A nanobody against a molybdopterin synthase sulfur carrier subunit

An arginine on a helix, long and positively charged, was the most distinctive residue of this site. Beside it lay a loop, several strands and the protein's C-terminal tail. The target was the molybdopterin synthase sulfur carrier subunit of Candidatus Hadarchaeia, or possibly one domain of it, and the binder was a nanobody of 115 residues. Every structure and every conclusion about binding here came from computation, and none from measurement.

Target sequence: MKVKVKFIGAFRDAAGVSETEVSGVKNIRGLFDALVKNFGENLKNEMFDPKTNNLLDWVFVSLNGKTVRLPEDLDRPLQNGDVIVIYPPLAGG

Starting nanobody: QVQLQESGGGLVQAGGSLRLSCAVSGITEPFDDYYWYRQAPGKQRELVAIILDNGDTIYADSAKGRFTISRDNTKNTVYLQMDNLKPEDTAVYYCNADKDSVDYWGQGTQVTVSS

Folding the sequences together gives this model.
Amino acid sequence: MKVKVKFIGAFRDAAGVSETEVSGVKNIRGLFDALVKNFGENLKNEMFDPKTNNLLDWVFVSLNGKTVRLPEDLDRPLQNGDVIVIYPPLAGG
Amino acid sequence: QVQLQESGGGLVQAGGSLRLSCAVSGITEPFDDYYWYRQAPGKQRELVAIILDNGDTIYADSAKGRFTISRDNTKNTVYLQMDNLKPEDTAVYYCNADKDSVDYWGQGTQVTVSS
Repeated sequence: MKVKVKFIGAFRDAAGVSETEVSGVKNIRGLFDALVKNFGENLKNEMFDPKTNNLLDWVFVSLNGKTVRLPEDLDRPLQNGDVIVIYPPLAGG
Repeated sequence: QVQLQESGGGLVQAGGSLRLSCAVSGITEPFDDYYWYRQAPGKQRELVAIILDNGDTIYADSAKGRFTISRDNTKNTVYLQMDNLKPEDTAVYYCNADKDSVDYWGQGTQVTVSS
């Protein structure tokens, strides 16, 4: 099972790539763990508070074009071929 | 080599509409994803809309229901249809695309919405 992740703005800069494929993850929580493992401290520091290890307020996620509510939907399951977009705050809002 | 050129901005009264265009030149294949940003005086540049290669779109809450991003790959052009415009939409609007982790930006087009 594979999913595609697209990084936008500061997350792209931190990851060093605009997109990646991730295998073997069941939900968004597992996806985030794999992304931090694969891309290291730069991405971790853009996504998580180093003191609390909570997801930062400026991290937004789309799953197949639909907004994901975080942290509420962290255990939302993923399917083969899912497209996840990680993006910064949008204008106004 | 690669150039993005916005057009379609101007002065419009509140409630009016504008259609922005971003013509892309110097490419052999369309970019995968395109973005519209805006920057109001004294504010940081903000992301307004995203269109992905599969056609999926993402909008800022302030733009939902009023703005529509679209693309025409035969013309290498990206559009932002802006309806029911408000004075707070006044900004310079920029199209943006990335390829191989390199950002490409247009020069911007001014949108001014009078009350």

Residues were numbered sequentially along each chain, without an antibody numbering scheme. In the starting model, the target's arginine, R12, formed salt bridges with D98 and D103 in the binder's CDR3. The target's K6 paired with binder D33 and D53, and its I8 lay against binder Y35 and I50. Framework residues, including L47 and A60, met the target's tail around L90 and A91.

The D103W mutant, in CDR3, was predicted to bind much more strongly than the starting design. The aspartate had offered only a salt bridge to target R12, whereas the tryptophan lay against R12 and extended to G16 and V17 in the neighboring loop. Binder N96 also gained a hydrogen bond to R12, and D98 shifted its packing from R12 to S18. An arginine has a long aliphatic stem and a flat end, both good surfaces for an aromatic ring, and this broader coverage probably outweighed the lost charge pair. The mutant became the best design so far.

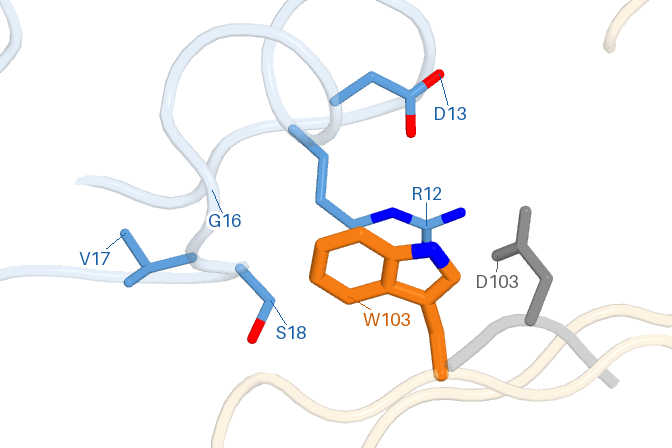
D103W, with the old side chain in gray, the new one in orange, and target R12, D13, G16, V17 and S18 in blue. Throughout, dashed lines are the polar contacts of just the one model drawn; some don't hold up in repeat predictions, and the text doesn't count them.

With D33E, in CDR1, the predicted grip on the target was far looser than that of the best design so far. The aspartate had rested against target K6 and formed a salt bridge with it. Glutamate kept the charge and added one methylene, yet the complex could no longer be placed with confidence, suggesting that length mattered here. D33 stayed.

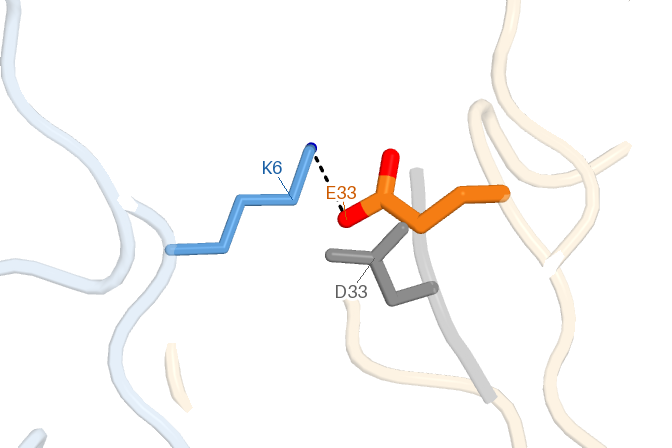
D33E near target K6.

The way I read the prediction, Y35S was a loss for binding. This CDR1 tyrosine had covered target I8, while the small, polar serine made no lasting contact. A new hydrogen bond from binder E46 to the backbone of target G92 apparently did not make up for uncovering a hydrophobic side chain, and the tyrosine was kept.

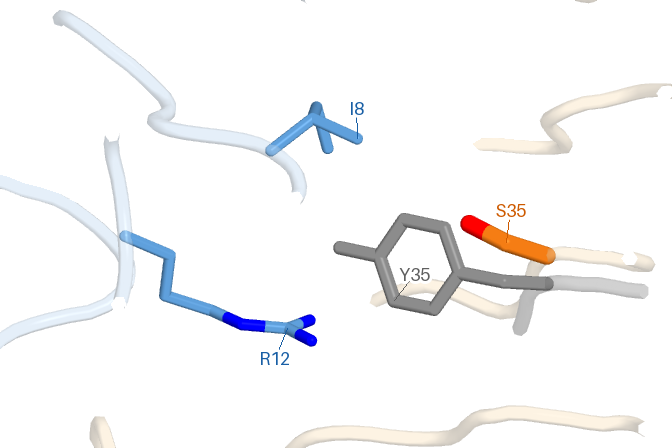
Y35S with target I8 and R12.

The L52Y mutant, in CDR2, probably bound far less strongly. Leucine had lain against target K6, whose hydrocarbon stem suits a nonpolar neighbor. With tyrosine there was no reliable model of the complex, so crowding by the larger, stiffer ring was only a possible explanation. The mutation was dropped.

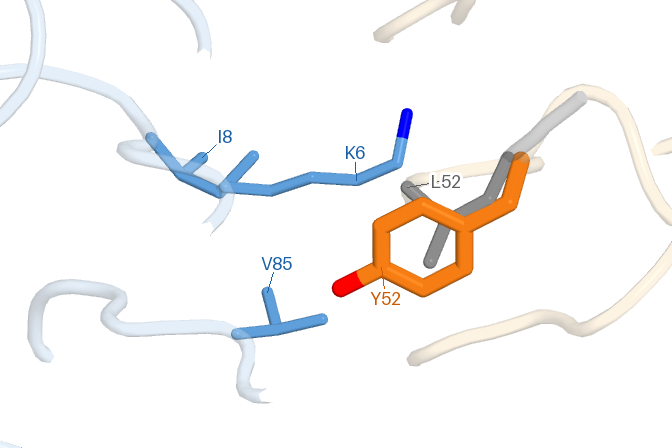
L52Y laid onto the earlier design's pose, with target K6, I8 and V85.

The D33P mutant's computed grip was much looser than that of the best design so far. Proline could not reproduce the aspartate's salt bridge to target K6, and its ring may also have constrained the CDR1 backbone. No dependable binding arrangement emerged, and the aspartate remained.

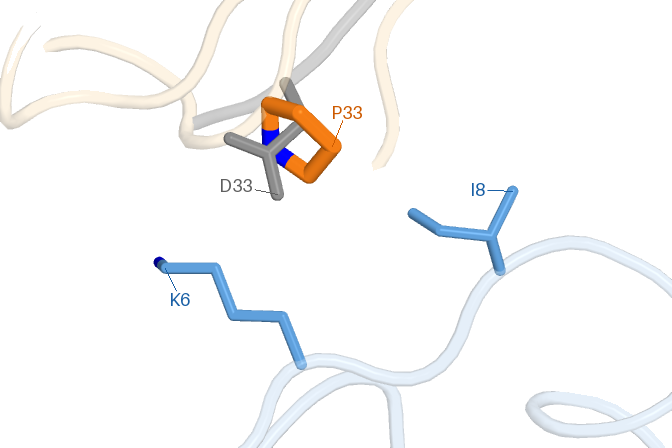
D33P with target K6 and I8.

W103V came out as a large predicted loss for binding. Valine still packed against target R12 but fell short of G16 and V17, and binder D98 exchanged its packing on S18 for a hydrogen bond. Being hydrophobic was apparently not enough at this position without the reach of the tryptophan, which was retained.

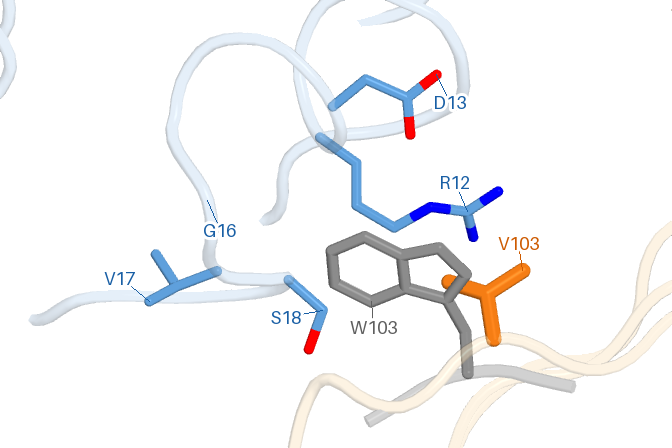
W103V with target R12, D13, G16, V17 and S18.

The W103S mutant was expected to bind far less strongly than the best design so far. Serine only grazed target R12 and left G16 and V17 uncovered. Binder D98 moved its packing back from S18 to R12, N96 lost its hydrogen bond to R12, and I50 came away from I8. The large ring thus seemed to support contacts beyond its own, and it stayed.

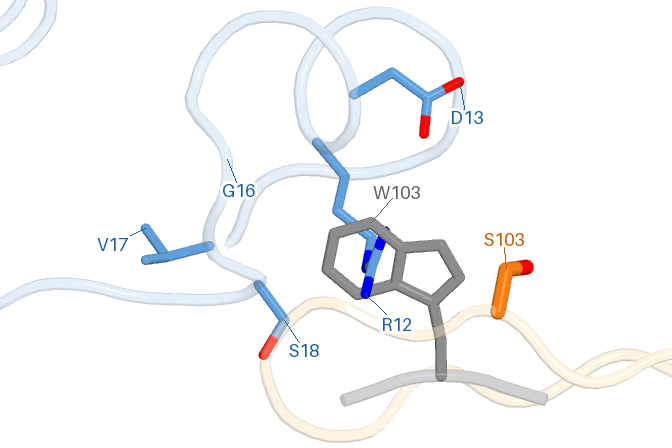
W103S with target R12, D13, G16, V17 and S18.

S101G, in CDR3, left the modelled grip much looser than before. The serine had packed against target V17 and made hydrogen bonds with S18, involving the backbone of each partner. Glycine hardly reached S18. Removing the side chain also frees the backbone, which may explain why even the main-chain bond disappeared. New contacts from binder S62 to G92 and D98 to S18 did not compensate, and S101 was kept.

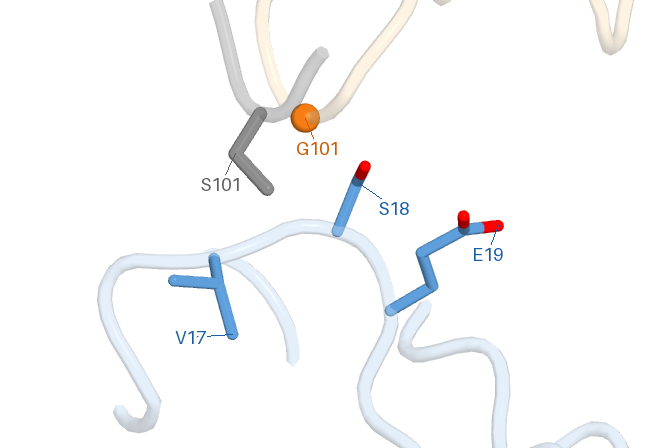
S101G with target V17, S18 and E19.

As I read the prediction, F31M in CDR1 was a large gain for binding. Neither phenylalanine nor methionine touched the target consistently. The only new contact was a hydrogen bond from binder D98 to target S18, which had also appeared in losing mutants, so the contacts did not explain the result. An indirect effect on the shape of CDR1 was possible. This mutant, carrying D103W and F31M, became the best design so far.

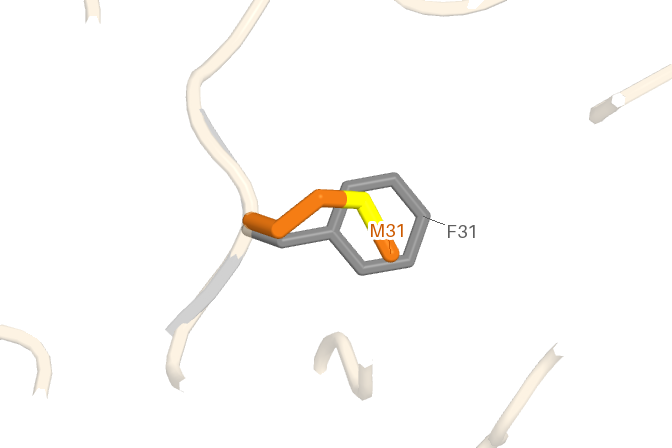
F31M, with no target residue close enough to be drawn.

The D98Q mutant, in CDR3, probably bound much less strongly. Glutamine preserved the hydrogen bond to target S18 but lost the packing there and, being neutral, the salt bridge to R12. Binder D61 picked up G93, but N96 let go of R12, L47 of P88 and I50 of I8. The short acid may have anchored the wider interface, and it was retained.

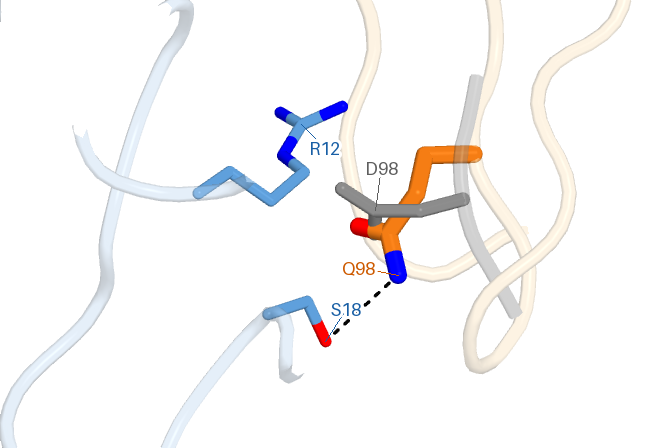
D98Q with target R12 and S18.

With N96D, also in CDR3, the predicted grip was tighter than before. Aspartate has nearly the shape of asparagine, and its charge turned a hydrogen bond with target R12 into a salt bridge. Binder I50 gained packing on Y87, and S101 added hydrogen bonds to S18 while D98 lost its own. The likely benefit was a second negative charge beside the arginine with no added bulk. N96D joined the earlier two mutations in the best design so far.

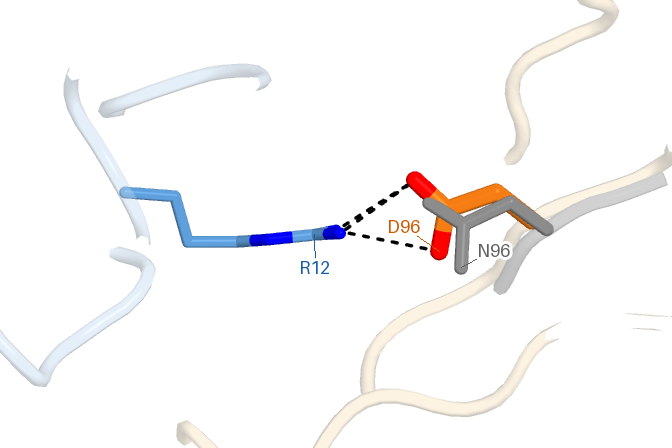
N96D beside target R12.

D96W was, by the prediction, a large loss for binding. It replaced the salt bridge to target R12 with a bulky neutral ring, and the nanobody could not be positioned reliably. Tryptophan had suited R12 from position 103, but position 96 seemed to need something small and polar. D96 stayed.

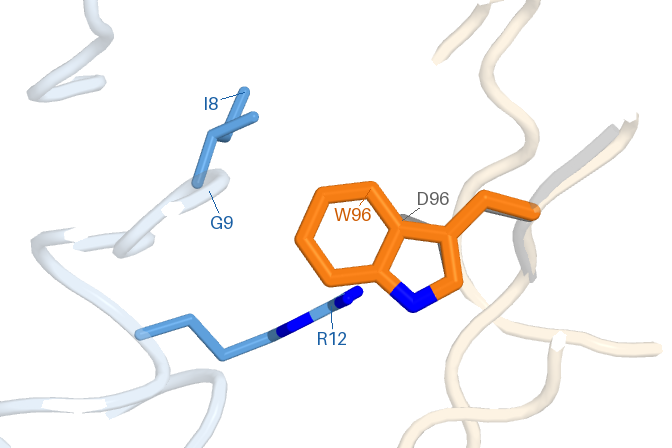
D96W laid onto the earlier design's pose, with target I8, G9 and R12.

D33E, now made on the design carrying F31M and N96D as well, was again predicted to bind far less strongly. This time the contacts could be read. Glutamate kept the salt bridge to target K6 but lost the packing against it and came close to the target's negatively charged E19. Binder L52 also left K6, and I50 left Y87. The extra length probably brought repulsion and a poorer fit, so the aspartate was kept.

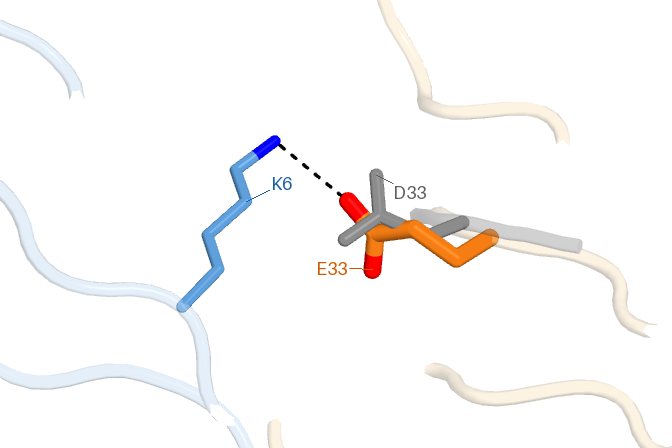
D33E near target K6.

The I50R mutant's expected grip was far looser than that of the best design so far. This CDR2 isoleucine had packed against target I8 and Y87, and with arginine no trustworthy complex was obtained. A long, charged side chain was presumably a poor match for that nonpolar patch, and I50 remained.

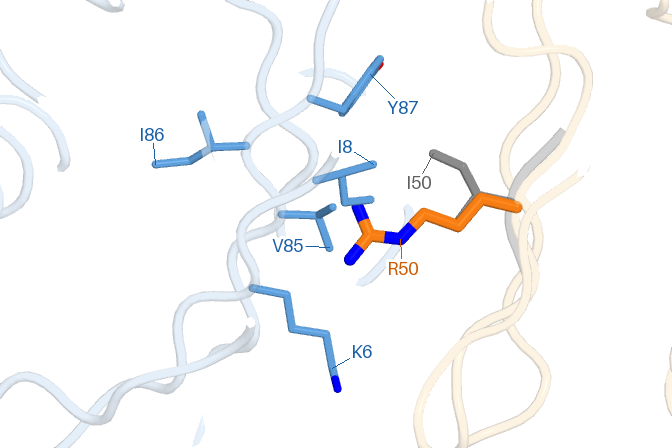
I50R laid onto the earlier design's pose, with target K6, I8, V85, I86 and Y87.

I read W103E as a large predicted loss for binding. Glutamate packed against target R12 and formed a salt bridge with it, but gave up G16 and V17 and approached the like charge of target D13. Binder I50 lost Y87, and D98 and S101 each lost a contact with S18. As with the original aspartate, a charge pair seemed worth less here than broad packing, and the tryptophan stayed.

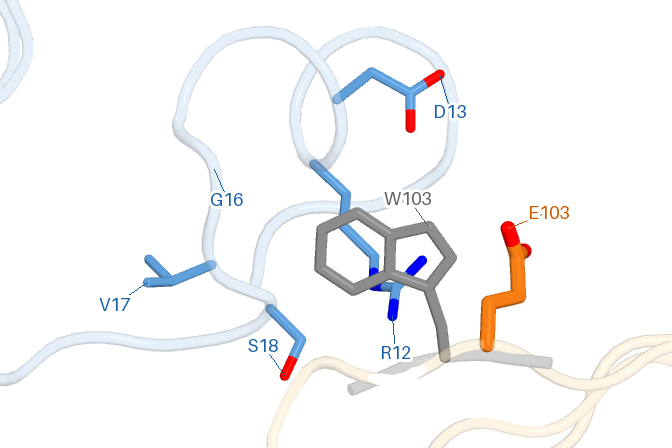
W103E with target R12, D13, G16, V17 and S18.

The D98W mutant probably bound much less strongly. The aspartate had paired with target R12 and rested against S18, whereas tryptophan gave no credible arrangement of the complex. Together with D98Q, this suggested that the position depended on its charge, its small size or both. The mutation was discarded.

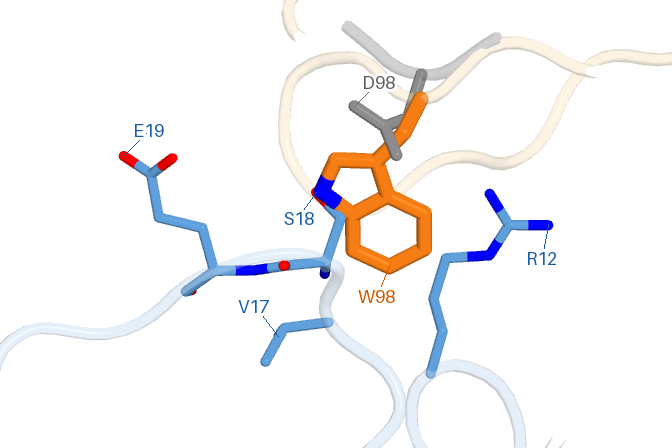
D98W laid onto the earlier design's pose, with target R12, V17, S18 and E19.

The best design overall carried F31M, N96D and D103W. It had a confidently modelled interface and was predicted to bind far more strongly than the starting nanobody.

Final sequence: QVQLQESGGGLVQAGGSLRLSCAVSGITEPMDDYYWYRQAPGKQRELVAIILDNGDTIYADSAKGRFTISRDNTKNTVYLQMDNLKPEDTAVYYCDADKDSVWYWGQGTQVTVSS

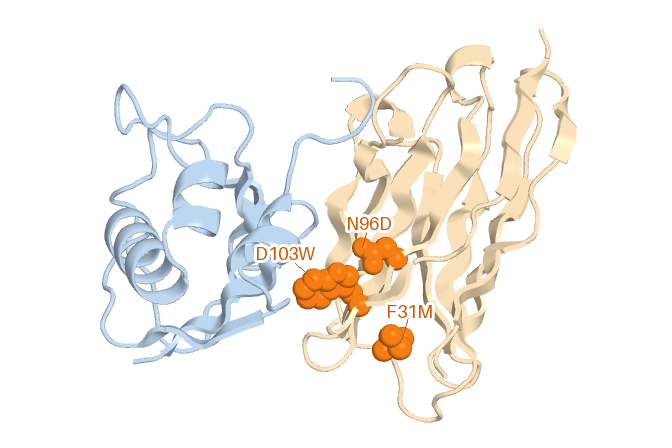
The whole final complex, with the target in pale blue, the binder in pale orange and the side chains that differ from the start as orange spheres.

The predictions favored surrounding target R12 with short acids at binder positions 96 and 98 and a tryptophan at 103 that also covered G16 and V17, with serine at 101 hydrogen bonding to S18. At target K6, they favored aspartate at 33 and leucine at 52, and at the I8 and Y87 patch, tyrosine at 35 and isoleucine at 50. Methionine was preferred to phenylalanine at 31 for reasons that remained unclear. The D53 salt bridge to K6 and the framework contacts with the tail persisted, but those positions were never mutated. The predictions argued against smaller side chains at 35, 101 and 103, bulky rings at 52, 96 and 98, proline at 33, arginine at 50, a neutral amide at 98, and glutamates at 33 or 103 that brought negative charge near the target's E19 or D13.